We start with an antibody Fv that has no settled way of sitting on its target, a domain of the bovine cation-independent mannose-6-phosphate receptor. Every structure and outcome here is a computer prediction, and nothing has been measured.

Starting design: VH: QVQLVQSGAEVKKPGASVKVSCKAFGYTFTDYYLHWVRQAPGQGLEWVGWINPNSGRTNYAQKFKGRVTMTRDTSISTAYMELSRLRSDDTAVYYCARDEGYSYGFFDYWGQGTMVTVSS VL: DIQMTQSPSSVSASVGDRVTIACRASQSISSYLNWYQQRPGKAPQLLIYAASSLQSGVPSRFSGSGSGTDFTLTINSLQPEDFATYYCQQSYRIPYTFGGGTKLEIK

Target: LLCGVSDGKQRFDLSALARHSELEQNWEAVDGSQREAEKKHFFINICHRVLQTGQARGCPEDAAVCAVDKNGSKNLGRFISSPTREKGNIQLSYSDGDECGGGQKIITNITLMCKPGDLESAPVLTTSRADGCFYEFEWRTAAACVL

Residues are numbered sequentially along each chain, with no antibody numbering scheme. Each trial builds on the best design so far.

## Trial 1

We begin with heavy-chain R57→G in CDR-H2 and light-chain Q27→R in CDR-L1. Neither original residue has contacts we can trust. Carrying these substitutions, the binder forms a predicted interaction just as poor as the starting design's. It still finds no definite site, so neither is kept.

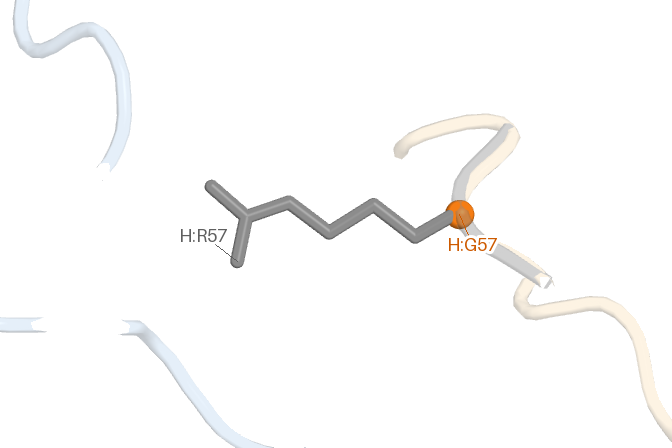
Heavy-chain R57→G, with the old side chain gray and the new one orange; target residues, blue in these close-ups, are too distant to appear here. The close-ups each come from a single predicted structure, whose polar contacts are dashed; a bond that most other predictions lack is treated as absent in the text.

## Trial 2

Heavy-chain D31→W enlarges a CDR-H1 side chain, while heavy-chain Y104→T shrinks one in CDR-H3. Again we have no reliable contacts beforehand. In silico, this variant's affinity is on par with the starting design's. Its placement remains uncertain, and we keep the original sequence.

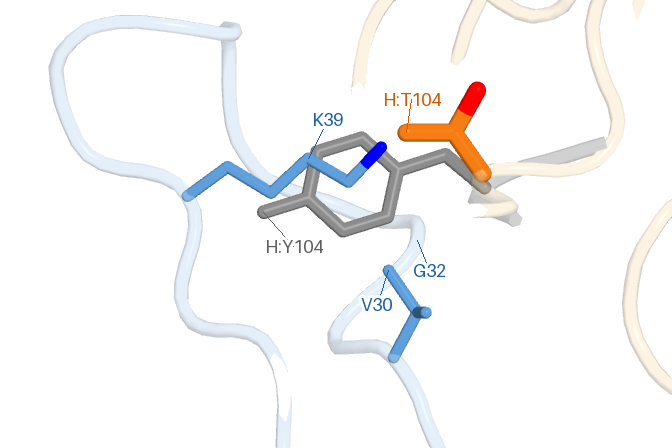
Heavy-chain Y104→T near target V30, G32 and K39, with the old binder overlaid on the new pose.

## Trial 3

Now heavy-chain R57→G comes with heavy-chain G101→P in CDR-H3, both at positions without established partners. The binder with this pair is predicted to outbind the starting design by a wide margin, and both substitutions go forward.

We now have a defined pose. Heavy-chain P101 rests against target K70 and G72, while heavy-chain G57 makes no lasting contact. Proline restricts the backbone and offers a small nonpolar surface, so it may steady CDR-H3 against this target loop. Removing the arginine was not enough in trial 1, though it may contribute here.

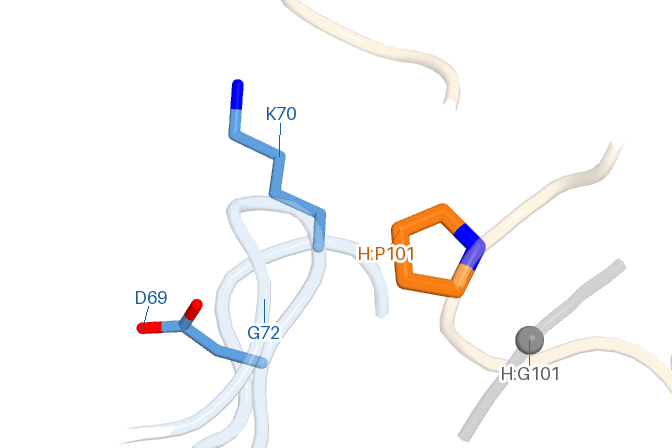
Heavy-chain G101→P beside target D69, K70 and G72.

## Trial 4

Heavy-chain P101→G removes the ring lying against target K70 and G72, and light-chain S30→Y replaces a CDR-L1 serine with no regular partner. Compared with the best design so far, these substitutions produce much looser predicted binding. The pose becomes uncertain, perhaps because glycine frees the loop, although the tyrosine could share the blame. We keep neither.

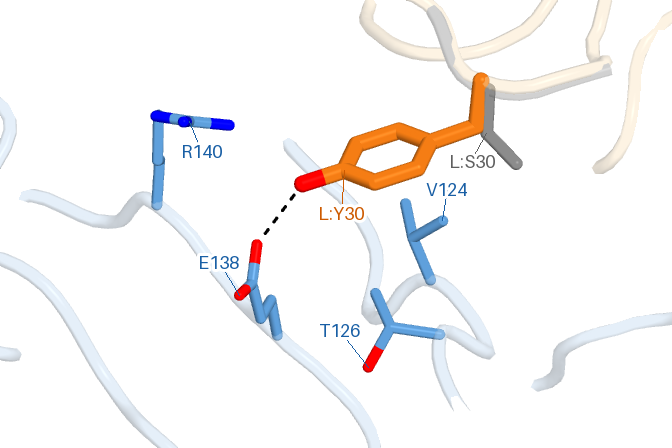
Light-chain S30→Y near target V124, T126, E138 and R140, with the old binder overlaid on the new pose.

## Trial 5

Heavy-chain P101→G is next paired with light-chain Y96→W. The proline contacts target K70 and G72; the CDR-L3 tyrosine lies against target R57 and hydrogen-bonds to it. With the best design so far as reference, predicted affinity decreases sharply. No dependable pose remains, and both are dropped. Tryptophan lacks tyrosine's hydroxyl, but we cannot separate that loss from the proline's.

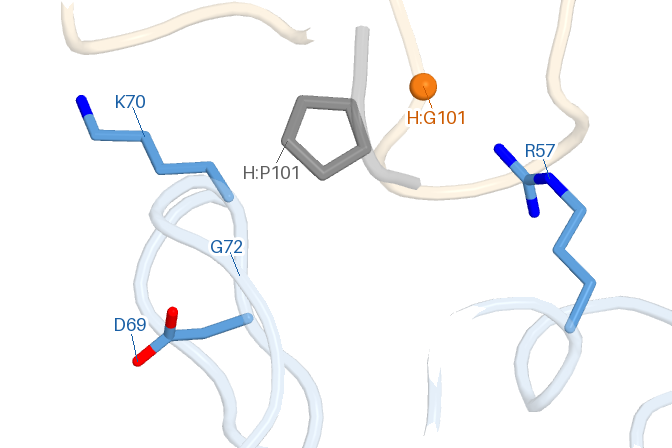
Heavy-chain P101→G with target R57, D69, K70 and G72.

## Trial 6

Here we examine heavy-chain P101→G, at the same contact with target K70 and G72, alongside heavy-chain Y104→W, whose tyrosine only grazes target R57. Modelled binding is greatly diminished. The binder again loses its defined position, suggesting that a bigger ring nearby does not replace the proline's support. The trial 3 design stands.

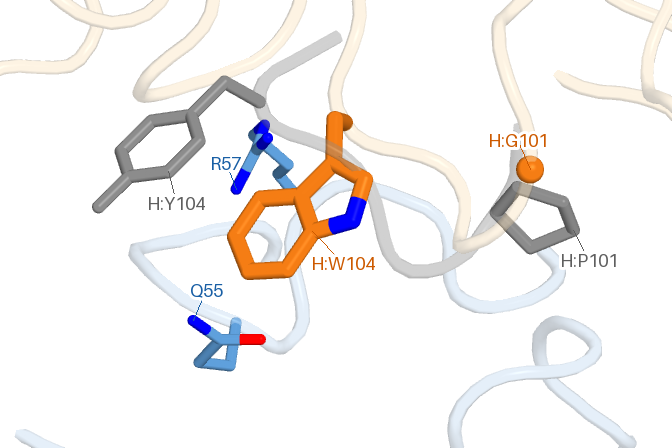
Heavy-chain P101→G and Y104→W near target Q55 and R57, with the old binder overlaid on the new pose.

## Trial 7

This time heavy-chain P101→G comes with heavy-chain N59→K in CDR-H2. The proline touches target K70 and G72, while the asparagine has no consistent contact. Carrying both substitutions, the binder forms a predicted interaction slightly stronger than that of the best design so far, and we adopt them.

Neither new residue touches the target steadily, so the contacts do not explain the gain. Proline is evidently dispensable here, and comparison with the previous three trials suggests that lysine somehow compensates.

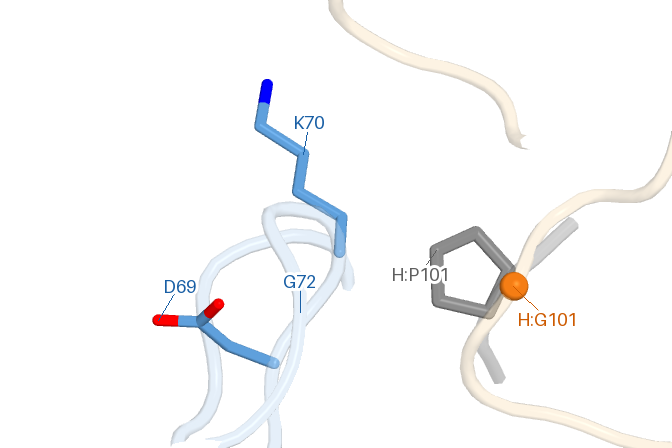
Heavy-chain P101→G beside target D69, K70 and G72.

## Trial 8

Heavy-chain K59→N replaces a lysine with no persistent contact. Light-chain Y32→W replaces a CDR-L1 tyrosine that covers target G54 and hydrogen-bonds to the backbone of target Q55. In silico, affinity declines steeply relative to the best design so far, and we discard the pair. The pose is unresolved; losing either the lysine or the tyrosine's hydrogen bond could be responsible.

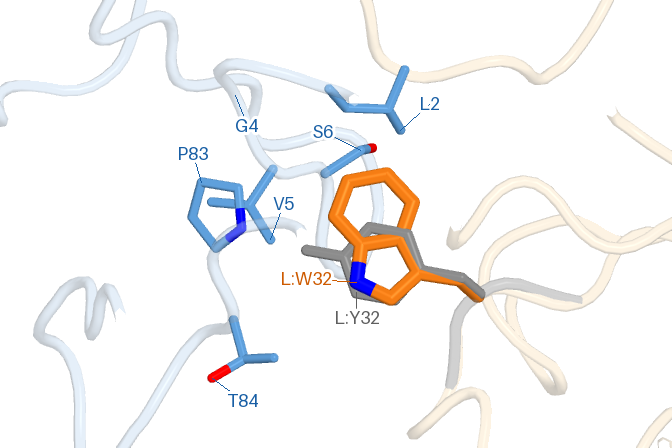
Light-chain Y32→W near target L2, G4, V5, S6, P83 and T84, with the old binder overlaid on the new pose.

## Trial 9

Heavy-chain K59→N now accompanies light-chain S30→R. Neither outgoing residue holds a stable contact. The binder with these substitutions is predicted to fall far short of the best design so far, and neither stays. It has no clear placement, which suggests that a positive charge on CDR-L1 cannot stand in for the lysine on CDR-H2.

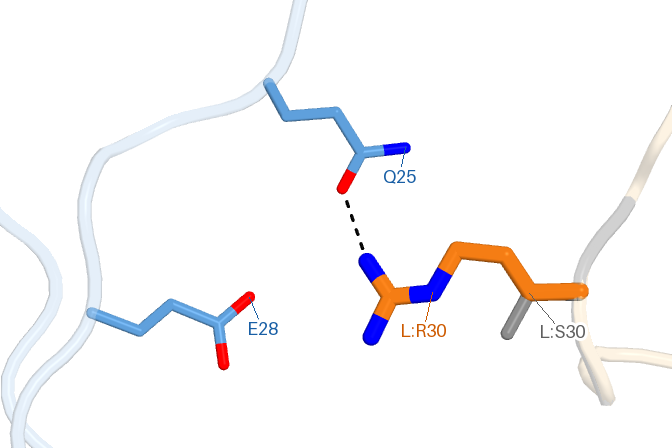
Light-chain S30→R near target Q25 and E28, with the old binder overlaid on the new pose.

## Trial 10

Heavy-chain G57→Y and K59→N alter residues without steady partners, while light-chain S91→D alters a CDR-L3 residue whose backbone hydrogen-bonds to target R57. Compared with the best design so far, the trio produces far looser computed binding and is set aside.

We have no reliable contacts to inspect, but notice the pattern: every variant so far combining heavy-chain N59 and G101 lacks a settled pose. That combination may matter more than the accompanying substitutions.

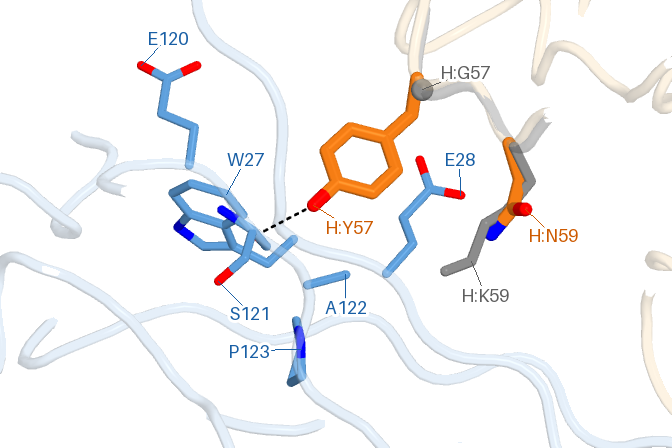
Heavy-chain G57→Y and K59→N near target W27, E28 and E120 through P123, with the old binder overlaid on the new pose.

## Trial 11

Back in CDR-H3, heavy-chain D99→E lengthens an acidic side chain and heavy-chain G101→W adds a large aromatic one. Neither old residue consistently reaches the target. Predicted affinity, with the best design so far as reference, increases greatly. Both go forward.

Heavy-chain E99 forms a salt bridge with target R57, and heavy-chain W101 lies across target V68, D69 and K70. Glutamate's extra carbon plausibly brings the charge within reach, while tryptophan supplies a broad packing surface. We cannot divide the credit.

Neighbours adjust too. Heavy-chain N52 shifts its hydrogen bond from the backbone of target N71 to that of K70. Heavy-chain N54 bonds there as well and touches target N71. Heavy-chain Y33 and Y102 release target G72 and D69, respectively.

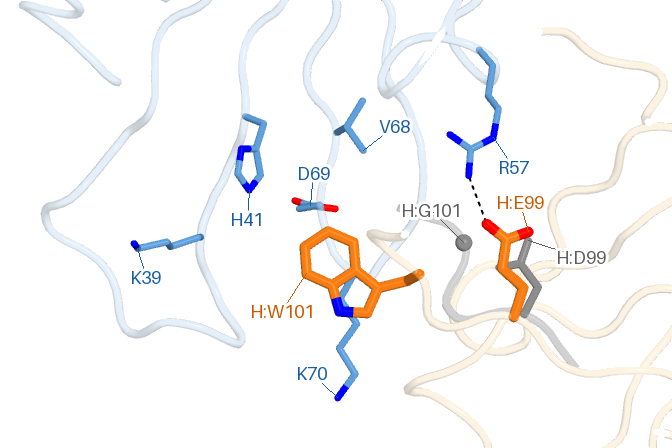
Heavy-chain D99→E and G101→W among target K39, H41, R57, V68, D69 and K70.

## Trial 12

Here we examine heavy-chain K59→N and E100→D. The lysine now leans on target G58, while the CDR-H3 glutamate has no regular partner. Modelled binding is slightly enhanced, so we keep both.

Neither replacement makes a lasting contact, leaving the small gain unexplained. With heavy-chain E99 and W101 present, the binder apparently no longer depends on the lysine.

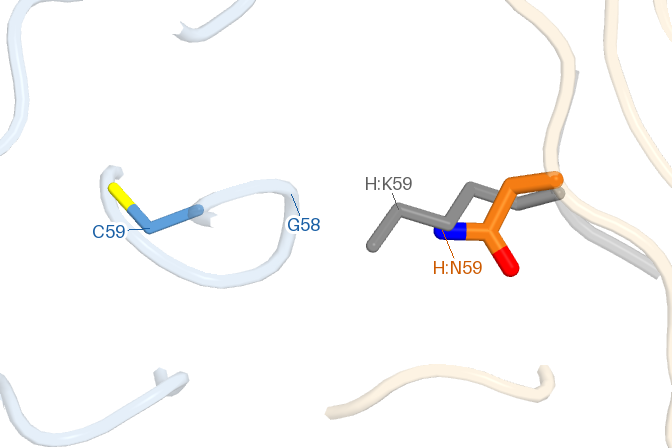
Heavy-chain K59→N beside target G58 and C59.

## Trial 13

Next come heavy-chain S55→K and light-chain S31→N and R93→K. The CDR-H2 serine hydrogen-bonds to the backbone of target N71, and the CDR-L1 serine has no steady partner. The CDR-L3 arginine touches target E22 and T53, forming a salt bridge with the former. Carrying all three substitutions, the binder forms a predicted interaction that roughly matches that of the best design so far. None is retained.

Heavy-chain K55 rests against target N71, and light-chain K93 keeps the salt bridge while losing target T53. Preserving the charge pair and trading a hydrogen bond for packing may leave the balance little changed.

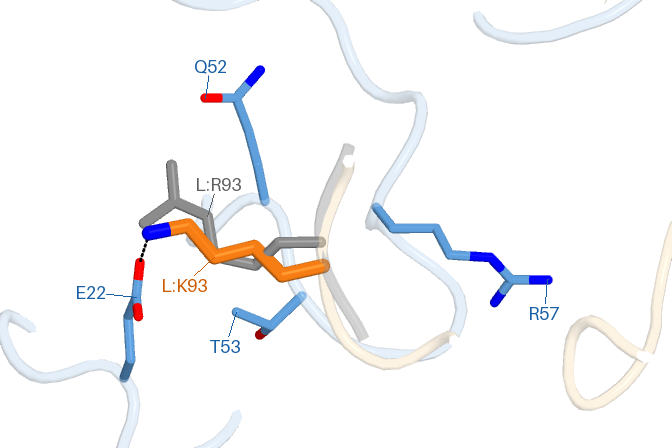
Light-chain R93→K with target E22, Q52, T53 and R57.

## Trial 14

We now combine heavy-chain Y102→Q with light-chain Y92→W and I94→Y. The CDR-H3 tyrosine contacts target H41 and Q55, hydrogen-bonding to the histidine. In CDR-L3, the tyrosine covers target T53 and G54 and bonds to the backbones of target E22 and G54, while the isoleucine meets target R57. In silico, affinity declines sharply relative to the best design so far, and all three are dropped.

Heavy-chain Q102 merely brushes target Q55. Light-chain W92 keeps its other contacts but loses the bond to target E22, and light-chain Y94 touches target R57 and G58. Elsewhere, heavy-chain N52 and N54 move their bonds from target K70 to N71, heavy-chain W50 leaves target G58, and heavy-chain Y104 meets target Q55. The lost tyrosine contacts are plausible causes, though no substitution is isolated.

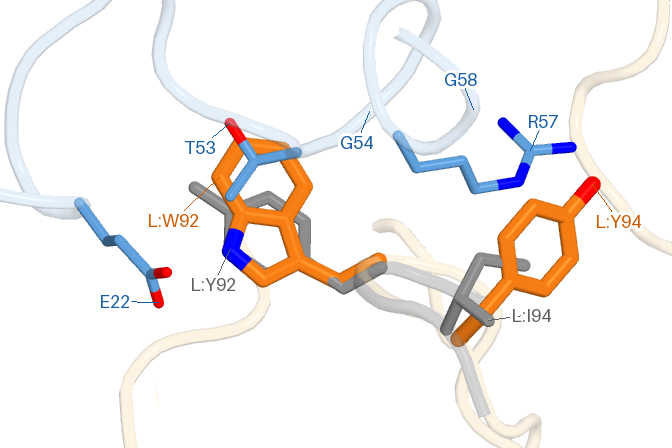
Light-chain Y92→W and I94→Y with target E22, T53, G54, R57 and G58.

## Trial 15

Light-chain S28→Y comes alone, replacing a CDR-L1 serine that just skims target L23. The binder with this substitution about matches the best design so far in predicted affinity, so the serine stays. The new ring packs against target L23, but light-chain Q27 loses its hydrogen bond to target E22. The two effects may cancel.

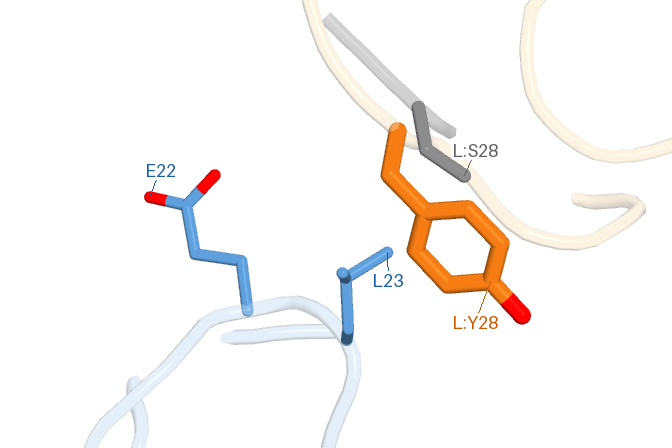
Light-chain S28→Y beside target E22 and L23.

## Trial 16

Light-chain S28→Y returns with heavy-chain N59→R. The serine scarcely reaches target L23, and the asparagine has no stable contact. Compared with the best design so far, the pair produces tighter predicted binding, and both are kept.

Heavy-chain R59 lies against target G58 and hydrogen-bonds to the backbones of target G58 and C59. Light-chain Y28 contacts target E22 and L23, and light-chain Q27 again loses its bond. Since the tyrosine alone changes little, the arginine probably drives the gain: its long side chain carries several donors suited to backbone carbonyls.

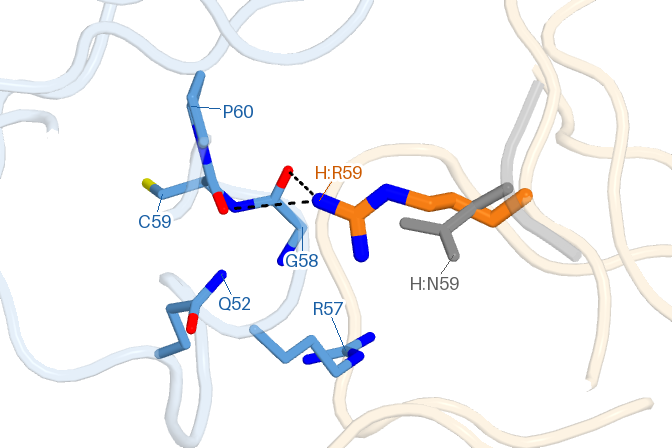
Heavy-chain N59→R with target Q52, R57, G58, C59 and P60.

## Trial 17

Heavy-chain N54→T replaces a CDR-H2 asparagine that bonds to the backbone of target K70 and touches target N71. With the best design so far as reference, predicted affinity is approximately maintained, and we keep the asparagine.

Threonine preserves the packing without the hydrogen bond. Meanwhile, heavy-chain W101 gains contact with target A37, and light-chain Q27 with target E22. Either that bond contributes little or the new contacts offset its loss.

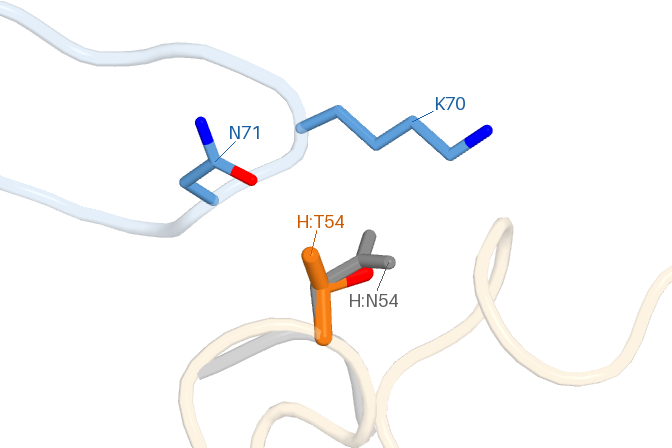
Heavy-chain N54→T beside target K70 and N71.

## Trial 18

Here we examine light-chain Y32→S and Y92→F. The first tyrosine covers target G54 and hydrogen-bonds to both backbone and side chain of target Q55. The second lies on target T53 and G54 and bonds to the backbones of target E22 and G54. Modelled binding is greatly diminished, and neither substitution is kept.

The binder no longer has a dependable pose. Serine gives up an aromatic ring and phenylalanine a hydroxyl, and either loss could undo the light chain's hold around target G54.

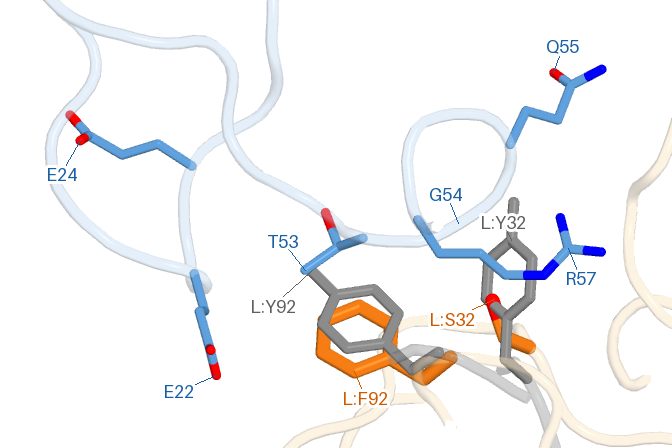
Light-chain Y32→S and Y92→F with target E22, E24, T53, G54, Q55 and R57.

## What this target wants

The best design overall comes from trial 16. It carries heavy-chain R57→G, N59→R, D99→E, E100→D and G101→W, plus light-chain S28→Y, and is predicted to bind far better than the start, through a well-defined interface.

Final design: VH: QVQLVQSGAEVKKPGASVKVSCKAFGYTFTDYYLHWVRQAPGQGLEWVGWINPNSGGTRYAQKFKGRVTMTRDTSISTAYMELSRLRSDDTAVYYCAREDWYSYGFFDYWGQGTMVTVSS VL: DIQMTQSPSSVSASVGDRVTIACRASQYISSYLNWYQQRPGKAPQLLIYAASSLQSGVPSRFSGSGSGTDFTLTINSLQPEDFATYYCQQSYRIPYTFGGGTKLEIK

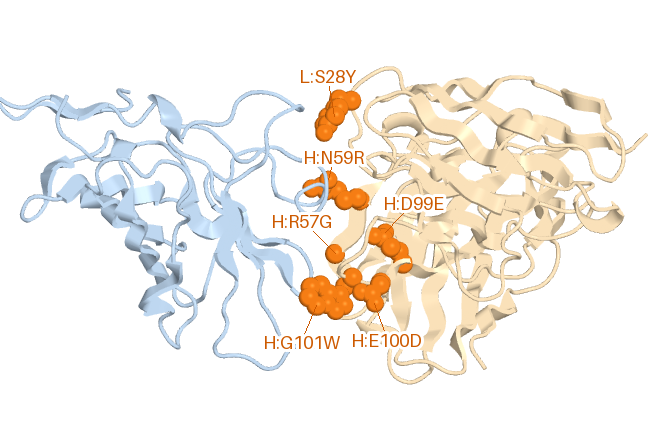
The whole final complex, with the target pale blue, the binder pale orange and side chains that differ from the start as orange spheres.

The predictions favor a binder that surrounds the target loop from T53 to C59 with both chains. Target R57 takes an acidic partner, heavy-chain E99, along with packing from light-chain I94 and Y96 and hydrogen bonds from that tyrosine and the backbones of light-chain S91 and heavy-chain S103. The backbone of target G58 and C59 suits a long hydrogen-bond donor, heavy-chain R59. Around target G54, Q55 and nearby H41, the favored side chains are tyrosines, which both pack and hydrogen-bond: light-chain Y32 and Y92 and heavy-chain Y102.

Along target V68 to N71, the predictions favor a broad aromatic residue at heavy-chain 101. Small polar residues at heavy-chain 52, 54 and 55 meet the target backbone beside it, and heavy-chain D31 pairs with target K70. Some variation appears tolerated at heavy-chain 54 and 55 and light-chain 28, 31 and 93.

The predictions argue against combining heavy-chain G101 with N59, and against replacing the interface tyrosines, even with other aromatics. Those tyrosines are only ever changed alongside other residues, so their individual importance is uncertain, but the favored designs keep both their rings and their hydroxyls.